# Fitting a nanobody to a helical face of GrdX

The site on GrdX from Proteiniborus sp. DW1 poses a problem of mixed chemistry. It is mostly helical, with acidic side chains lying among histidines, an arginine and exposed hydrophobic residues. A binder has to cover the greasy parts while compensating any polar group it strips of water.

Target sequence: MEKVIITNNPLIKEKFASTYEVELYHKDYLGVLETVRDKIHLGHELLSHPLAGSIKPNETPYRTILISKNKKQLDMKSLTIIESAIETTKKFIANRPTPDWKDIALFDFQTVDLSLIENVLSNLI

Starting nanobody (VHH): EVQLVESGGGLVQPGGSLRLSCAASGRTSGIRLMGWFRQAPGQEREFVALIRIRSGSTDYSDSAKGRFTISRDNAKNTVYLQMNSLKPEDTGVYFCAAIYLNYDGDVYWGQGTQVTVSS

Backbone model:
């Protein structure tokens, strides 16, 4: 199945642009989720979960999500999961906004995000 | 569990209008989205419109934009689809969907209501 990587993490573009179609967006975490929701309405389906179990959506500024390249009719499971993820993210941000991290921490979050999507990609093969 | 009952389908001439209703009953408190889908003979079920219960925000398919309006009545747990400027291409069975936002992505469907736009 052909895949597209949706991300706001420049490290993902650097690592994977030669191997996968990578769409880099200059948006926050919630903006990445909303971009993926728009893709799902166009007929793409989720190939990875939009939230990571290991990191809260209000802690990290970075998120990378894998979707199908091929378009079909709206996938209701994908829509339900992305809407749930958006609602959860809004709840966490409303409770505690993402900290104003220093550059070293921002790079660490980029690296964690990279490792998470590497694990997803290795399990899909 | 939730039950969805669609109504308001029928036969209409091109350029006409119909208003579909979807009444939800049972365990309705967990529903976060409701929407409309349609299926023509020999085709896959396609998205038409949805409404988010809490915010009231909506999304439409390209074919529905400008002609169809989804709305709801919170007091009755009822969602409506106002369909204007109907075309023969709009013919099909219209299904209501109720979406509980959970990790597993549960979706419930109604039985459908027939809309026929005859030229």
């Amino acid at each position: 199945m052909e895949k597209v990587i949706i991300t706001n993490n420049p490290l993902i573009k650097e690592k994977f642009a030669s191997t996968y179609e990578v769409e880099l967006y200059h948006k926050d975490y919630l903006g990445v989720l909303e971009t993926v929701r728009d893709k799902i309405h166009l007929g793409h389906e989720l190939l990875s979960h939009p939230l990571a179990g290991s990191i809260k959506p209000n802690e990290t500024p970075y998120r990378t999500i894998l979707i199908s390249k091929n378009k079909k009719q709206l996938d209701m499971k994908s829509l339900t999961i992305i809407e749930s993820a958006i609602e959860t993210t809004k709840k966490f941000i409303a409770n505690r906004p993402t900290p104003d991290w220093k550059d070293i921490a921002l790079f660490d979050f980029q690296t964690v995000d990279l490792s998470l999507i590497e694990n997803v990609l290795s399990n899909l093969i | 569990e939730v039950q969805l009952v669609e109504s308001g389908g029928g036969l209409v001439q091109p350029g006409g209008s119909l208003r579909l209703s979807c009444a939800a009953s049972g365990r309705t408190s967990g529903i976060r989205l409701m929407g409309w889908f349609r299926q023509a003979p020999g085709q896959e079920r396609e998205f038409v419109a949805l409404i988010r219960i809490r915010s009231g925000s909506t999304d439409y398919s390209d074919s529905a934009k400008g002609r169809f309006t989804i709305s709801r009545d919170n007091a009755k747990n009822t969602v409506y689809l106002q369909m204007n400027s109907l075309k023969p291409e709009d013919t099909g069975v219209y299904f209501c969907a109720a979406i509980y936002l959970n990790y597993d992505g549960d979706v419930y469907w109604g039985q459908g209501t027939q809309v026929t736009v005859s030229s």

All structures and binding effects here come from computation, not measurement. Numbering is sequential along each chain, with no antibody scheme. Target residues are labelled as such, and all others are the nanobody's. Each mutant is made from the best design so far, the incumbent.

## L33→F

L33 sits in CDR1, and its contacts are unknown because the starting design has no reliable pose. The predicted verdict on L33→F is reduced binding. The mutant cannot be placed reliably either, so no contact explains the result.

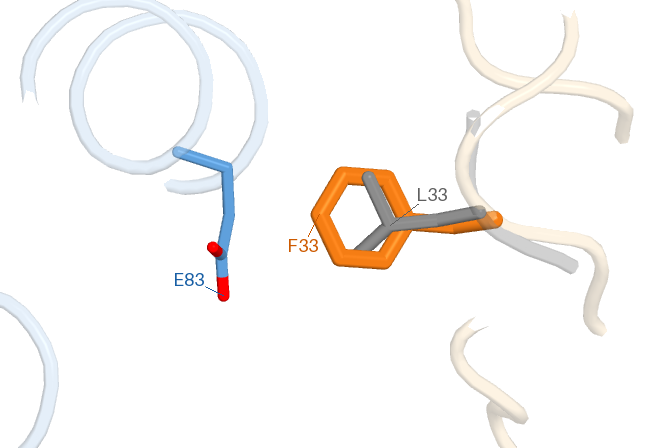
L33→F beside target E83, with the old side chain gray, the new one orange and target residues blue. In every panel, a dashed line is a polar contact in that particular model; the description keeps to bonds found in a majority of the models.

## L50→W

This mutation enlarges a CDR2 leucine whose contacts are likewise unknown. Relative to the starting design, L50→W is predicted to bind better, and it becomes the incumbent. A defined pose appears, with W50 against target M76 and L79. In this background, the broad indole plausibly offers a hydrophobic foothold.

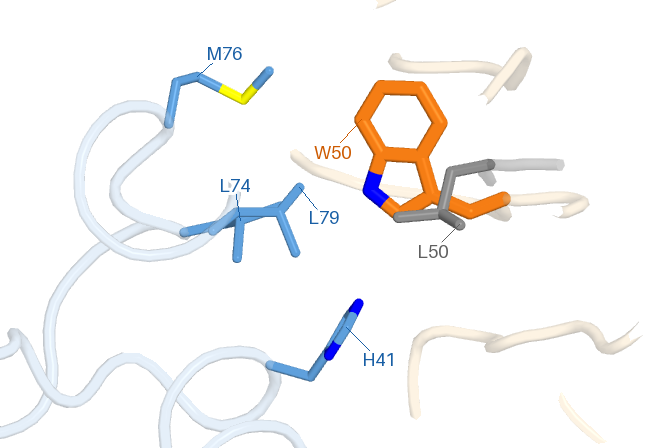
L50→W with target H41, L74, M76 and L79.

## L33→F/L101→P

L33 rests on target E83, and L101 in CDR3 touches target T80, E83 and E87. Modelled with the target, this mutant looks like a far weaker binder. The pose becomes uncertain. Proline may distort CDR3, or phenylalanine may crowd the interface, but their effects cannot be separated.

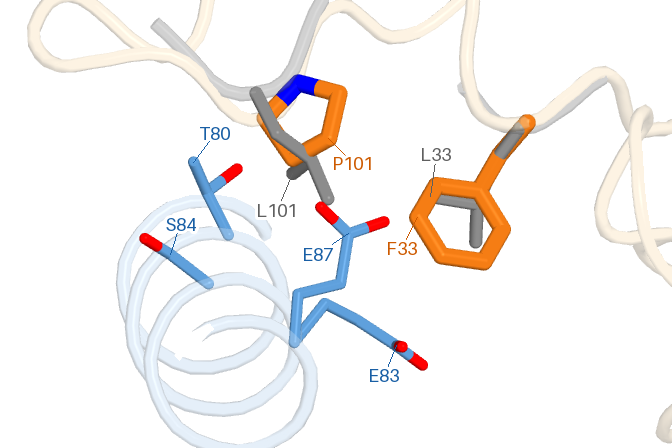
L33→F/L101→P overlaid on the earlier pose, with target T80, E83, S84 and E87.

## N102→G

N102 in CDR3 has no consistent target contact. The computed verdict on removing its side chain is greatly reduced binding. No reliable pose remains, and the contacts do not say why.

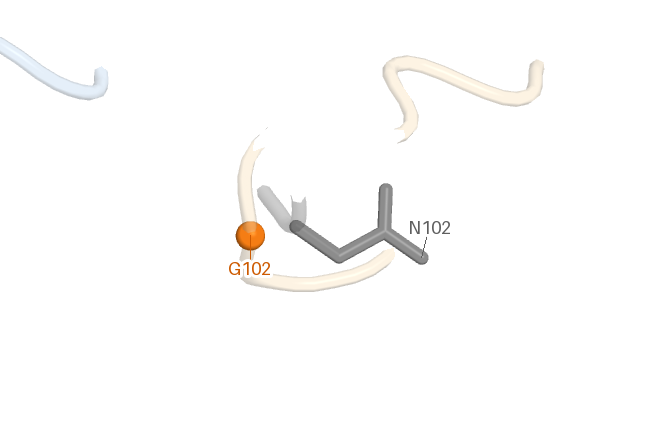
N102→G overlaid on the earlier pose, with no target residue near enough to draw.

## L33→Y

Tyrosine replaces the leucine lying against target E83. Compared with the incumbent, L33→Y is expected to bind far worse. The complex loses its defined pose. Taken with the phenylalanine result, this suggests that an aromatic ring fits poorly here.

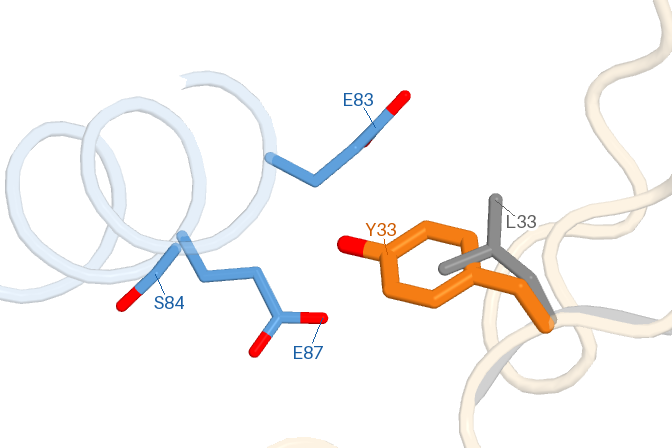
L33→Y overlaid on the earlier pose, with target E83, S84 and E87.

## I53→L/Y103→D

Neither I53 in CDR2 nor Y103 in CDR3 steadily touches the target. The modelled double mutant is seemingly a stronger binder, and both mutations carry forward. Neither new residue makes a steady contact, and framework E44 leaves target Q73, so the contacts leave the gain unexplained.

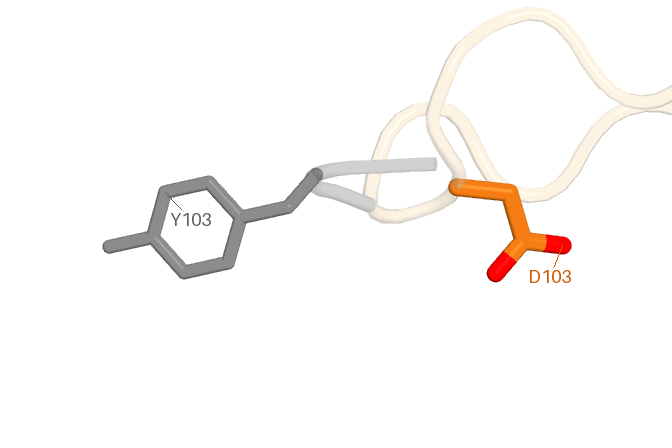
Y103→D with the old binder overlaid on the new pose and no target residue in range.

## D59→S/L101→Y

D59 in CDR2 lies against target H41, near the like charges of target D38 and E83, while L101 touches target T80 and E83. The predicted verdict is sharply reduced binding. The mutant has no dependable pose. Any relief of charge repulsion is apparently outweighed, whether by losing the aspartate's contact or by adding tyrosine's bulk.

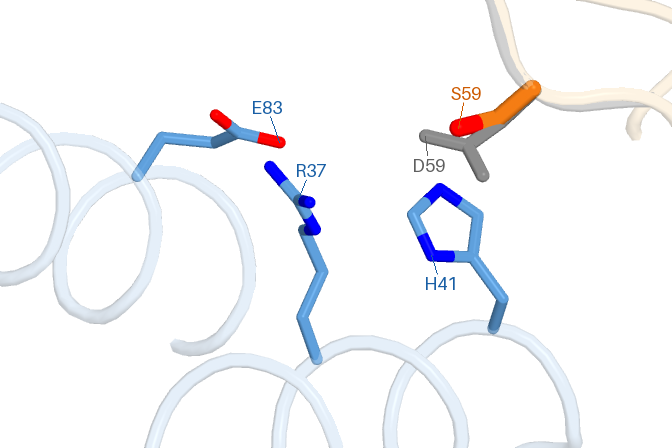
D59→S overlaid on the earlier pose, with target R37, H41 and E83.

## W50→L/N102→G

W50 covers target H41, M76 and L79, while N102 still lacks a steady partner. Relative to the incumbent, this pair is predicted to bind far better, and both mutations are kept.

The restored L50 touches only target H41, but G102 now hydrogen-bonds through its backbone to target T80, including a backbone-to-backbone bond. D103 gains a hydrogen bond to target H49, E44 returns to target Q73, and L101 exchanges target T80 for target S84.

Glycine allows backbone angles that most residues resist, which may let CDR3 settle against the helix. Yet N102→G alone fares badly in the earlier background, so any benefit seems to depend on L50, the intervening I53→L/Y103→D, or both.

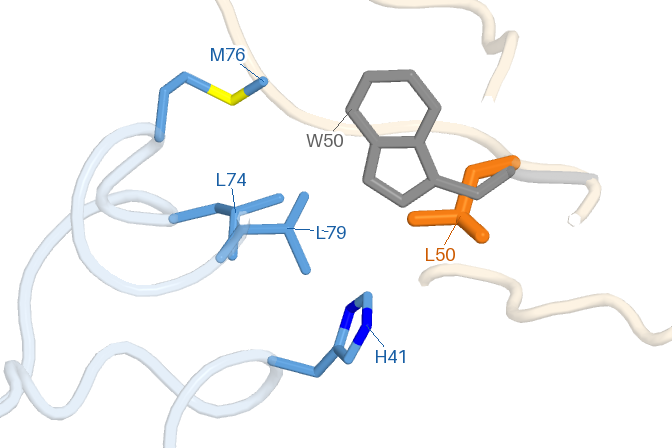
W50→L with target H41, L74, M76 and L79.

## R32→S

R32 in CDR1 forms a salt bridge with target E87. In the modelled complex, the serine mutant appears much weaker. S32 finds no steady partner, and G102 loses its bonds to target T80. L101 regains target T80 and R54 moves away from the like charge of target K91, evidently without compensating. The bridge may help position the neighbouring loops.

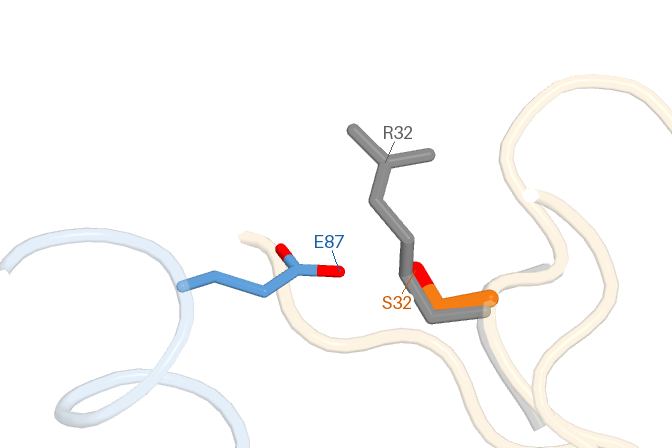
R32→S with target E87.

## R32→K/L101→H

R32 pairs with target E87, and L101 lies across target E83, S84 and E87. The computed verdict is a large loss of binding. No trustworthy pose survives, although lysine keeps the charge. Polar histidine may be a poor packing substitute for leucine, but this mutant does not isolate it.

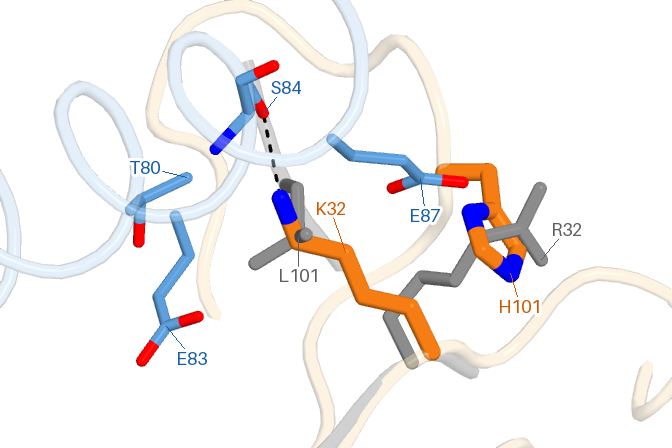
R32→K/L101→H with target T80, E83, S84 and E87.

## D103→Y

This reversion replaces the aspartate that hydrogen-bonds to target H49. Against the incumbent, D103→Y is expected to bind far worse. Tyrosine has no stable contact, and although L101 regains target T80, the G102 bonds to that residue vanish. The aspartate's bond probably helps hold CDR3 in place.

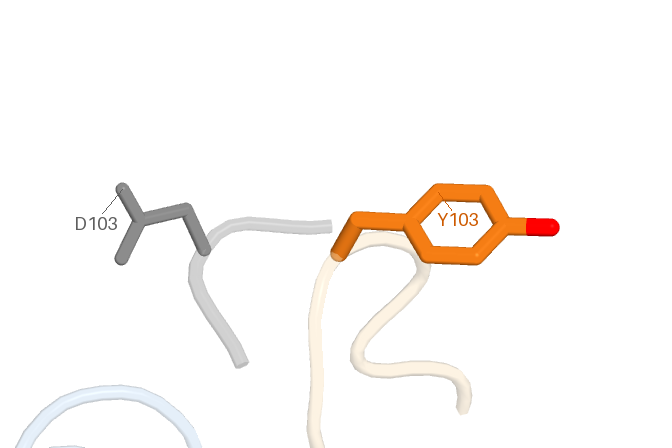
D103→Y with the old binder overlaid on the new pose and no target residue close enough to show.

## D59→H

D59 touches target H41 and sits near the negative charge of target E83. Modelled in complex, D59→H seems a far weaker binder. Its placement becomes uncertain. The imidazole may suit the space beside target H41 less well than a compact carboxylate does.

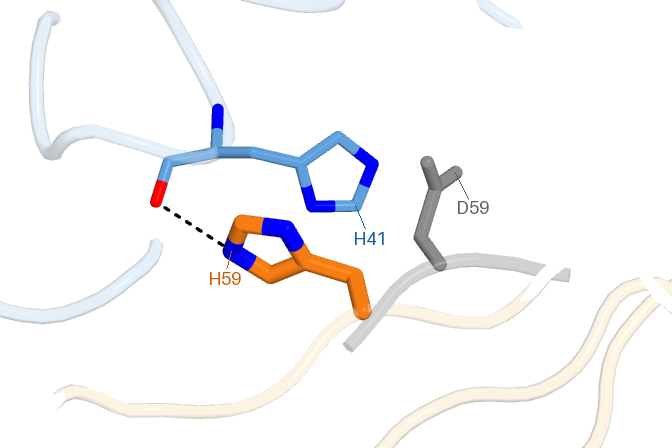
D59→H with target H41.

## R52→H

R52 in CDR2 makes a salt bridge to target E83, despite the nearby positive charge of target R37. The predicted verdict is greatly reduced binding. H52 manages a hydrogen bond to target E83, but a shorter, mostly neutral side chain probably cannot replace the ion pair.

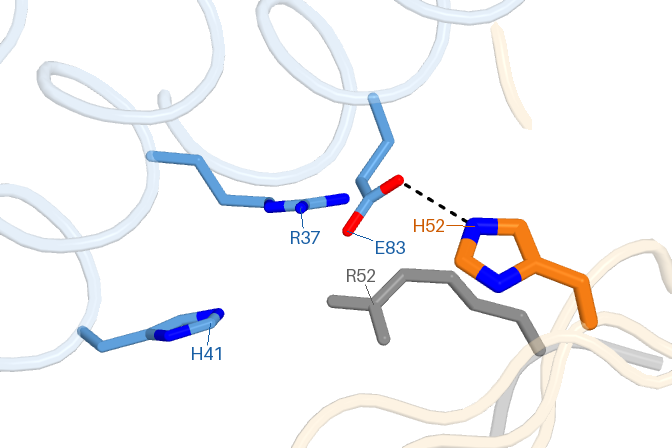
R52→H with target R37, H41 and E83.

## L101→I

L101 contacts target E83, S84 and E87. Relative to the incumbent, L101→I is predicted to bind better, and it carries forward. Isoleucine keeps those contacts and adds target T80. Branching closer to the backbone seems to fit the same hydrophobic volume more snugly against the helix.

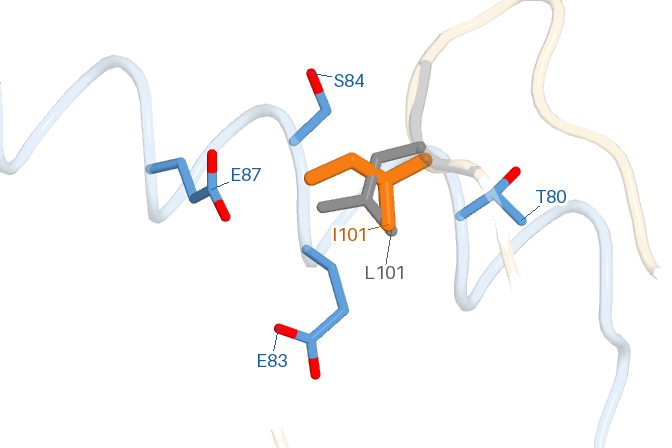
L101→I with target T80, E83, S84 and E87.

## L50→V/G105→N

L50 leans on target H41, while G105 in CDR3 only grazes target T80. The modelled mutant looks much weaker as a binder. V50 scarcely reaches target H41, and N105 settles against target T80 while G102 loses its bonds there. Valine may be too short, or asparagine may displace the loop, and neither is tested alone.

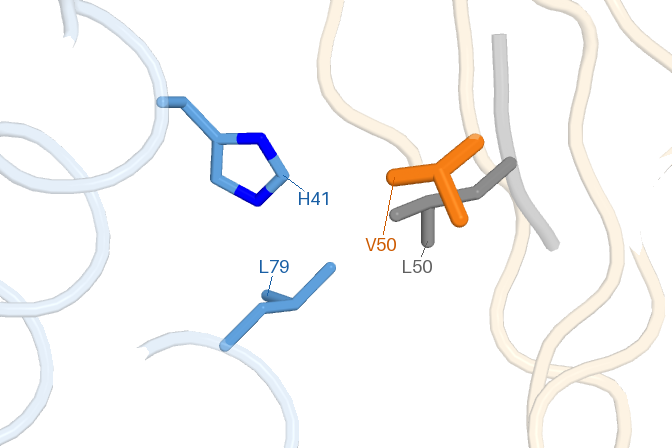
L50→V with target H41 and L79.

## D59→K

D59 now both touches and hydrogen-bonds to target H41, close to acidic target D38 and E83. The computed verdict on reversing its charge is far weaker binding. There is no reliable pose, as with every mutant that replaces D59. The fit to target H41 may matter more than the apparent repulsion.

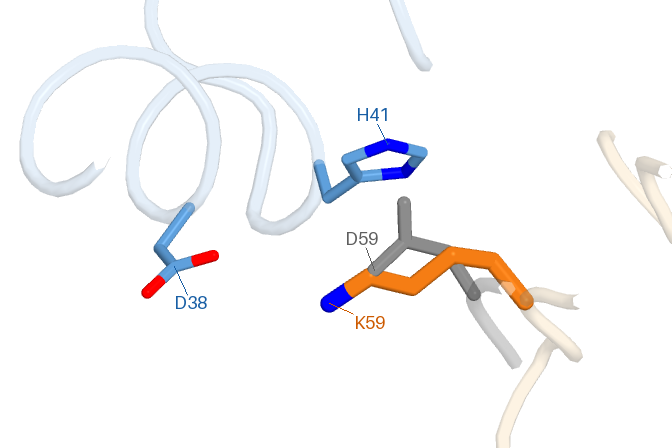
D59→K with target D38 and H41.

## R32→K/D103→Y

R32 bridges to target E87, and D103 bonds to target H49. Compared with the incumbent, this pair is expected to bind far worse. K32 preserves the salt bridge, whereas Y103 merely brushes target I81. The earlier result for D103→Y alone makes the lost hydrogen bond the likelier cause, though lysine may also carry a cost.

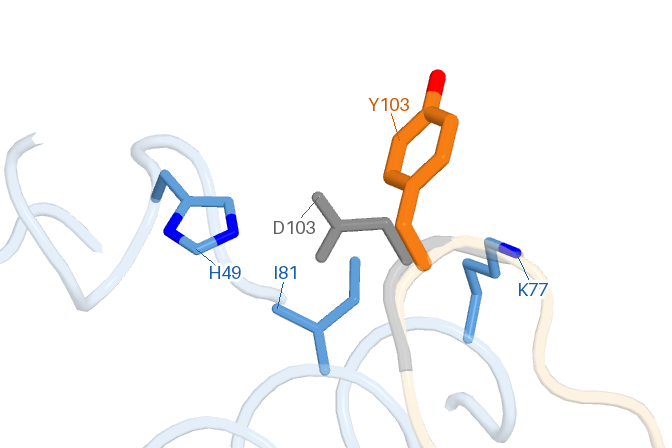
D103→Y with target H49, K77 and I81.

## The final design: I53→L/L101→I/N102→G/Y103→D

The best design overall is the incumbent established by L101→I. It has a confidently modelled interface and is predicted to bind far better than the start.

Final sequence: EVQLVESGGGLVQPGGSLRLSCAASGRTSGIRLMGWFRQAPGQEREFVALIRLRSGSTDYSDSAKGRFTISRDNAKNTVYLQMNSLKPEDTGVYFCAAIYIGDDGDVYWGQGTQVTVSS

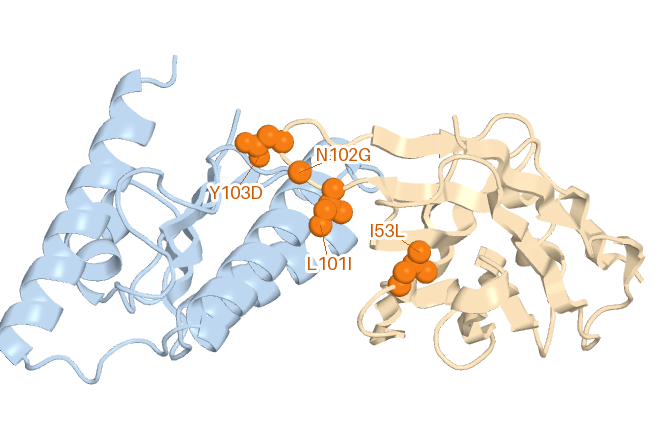
The whole final complex, with the target pale blue, the binder pale orange and side chains that differ from the start as orange spheres.

## What this target wants from a binder

The predictions favor positive charges facing the acidic helix, with R32 and R54 pairing with target E87 and R52 with target E83. Alongside them, they favor aliphatic packing: L33 on target E83, and I101 along target T80, E83, S84 and E87.

In CDR3, the preferred arrangement combines glycine at 102, whose backbone bonds to target T80, with aspartate at 103, which bonds to target H49. With that loop in place, L50 and D59 suit target H41.

The other contacts are untested by mutation. Framework F37 and F47 cover target L74, with F47 also reaching target H41. F37, I99 and V107 meet target M76, and E44 rests on target Q73.

The predictions argue against aromatics at 33, serine at 32, histidine at 52, tyrosine at 103, and replacing D59 merely because its neighbours are acidic. Proline or aromatics at 101, valine at 50 and asparagine at 105 also look unfavorable, though that evidence comes only from double mutants.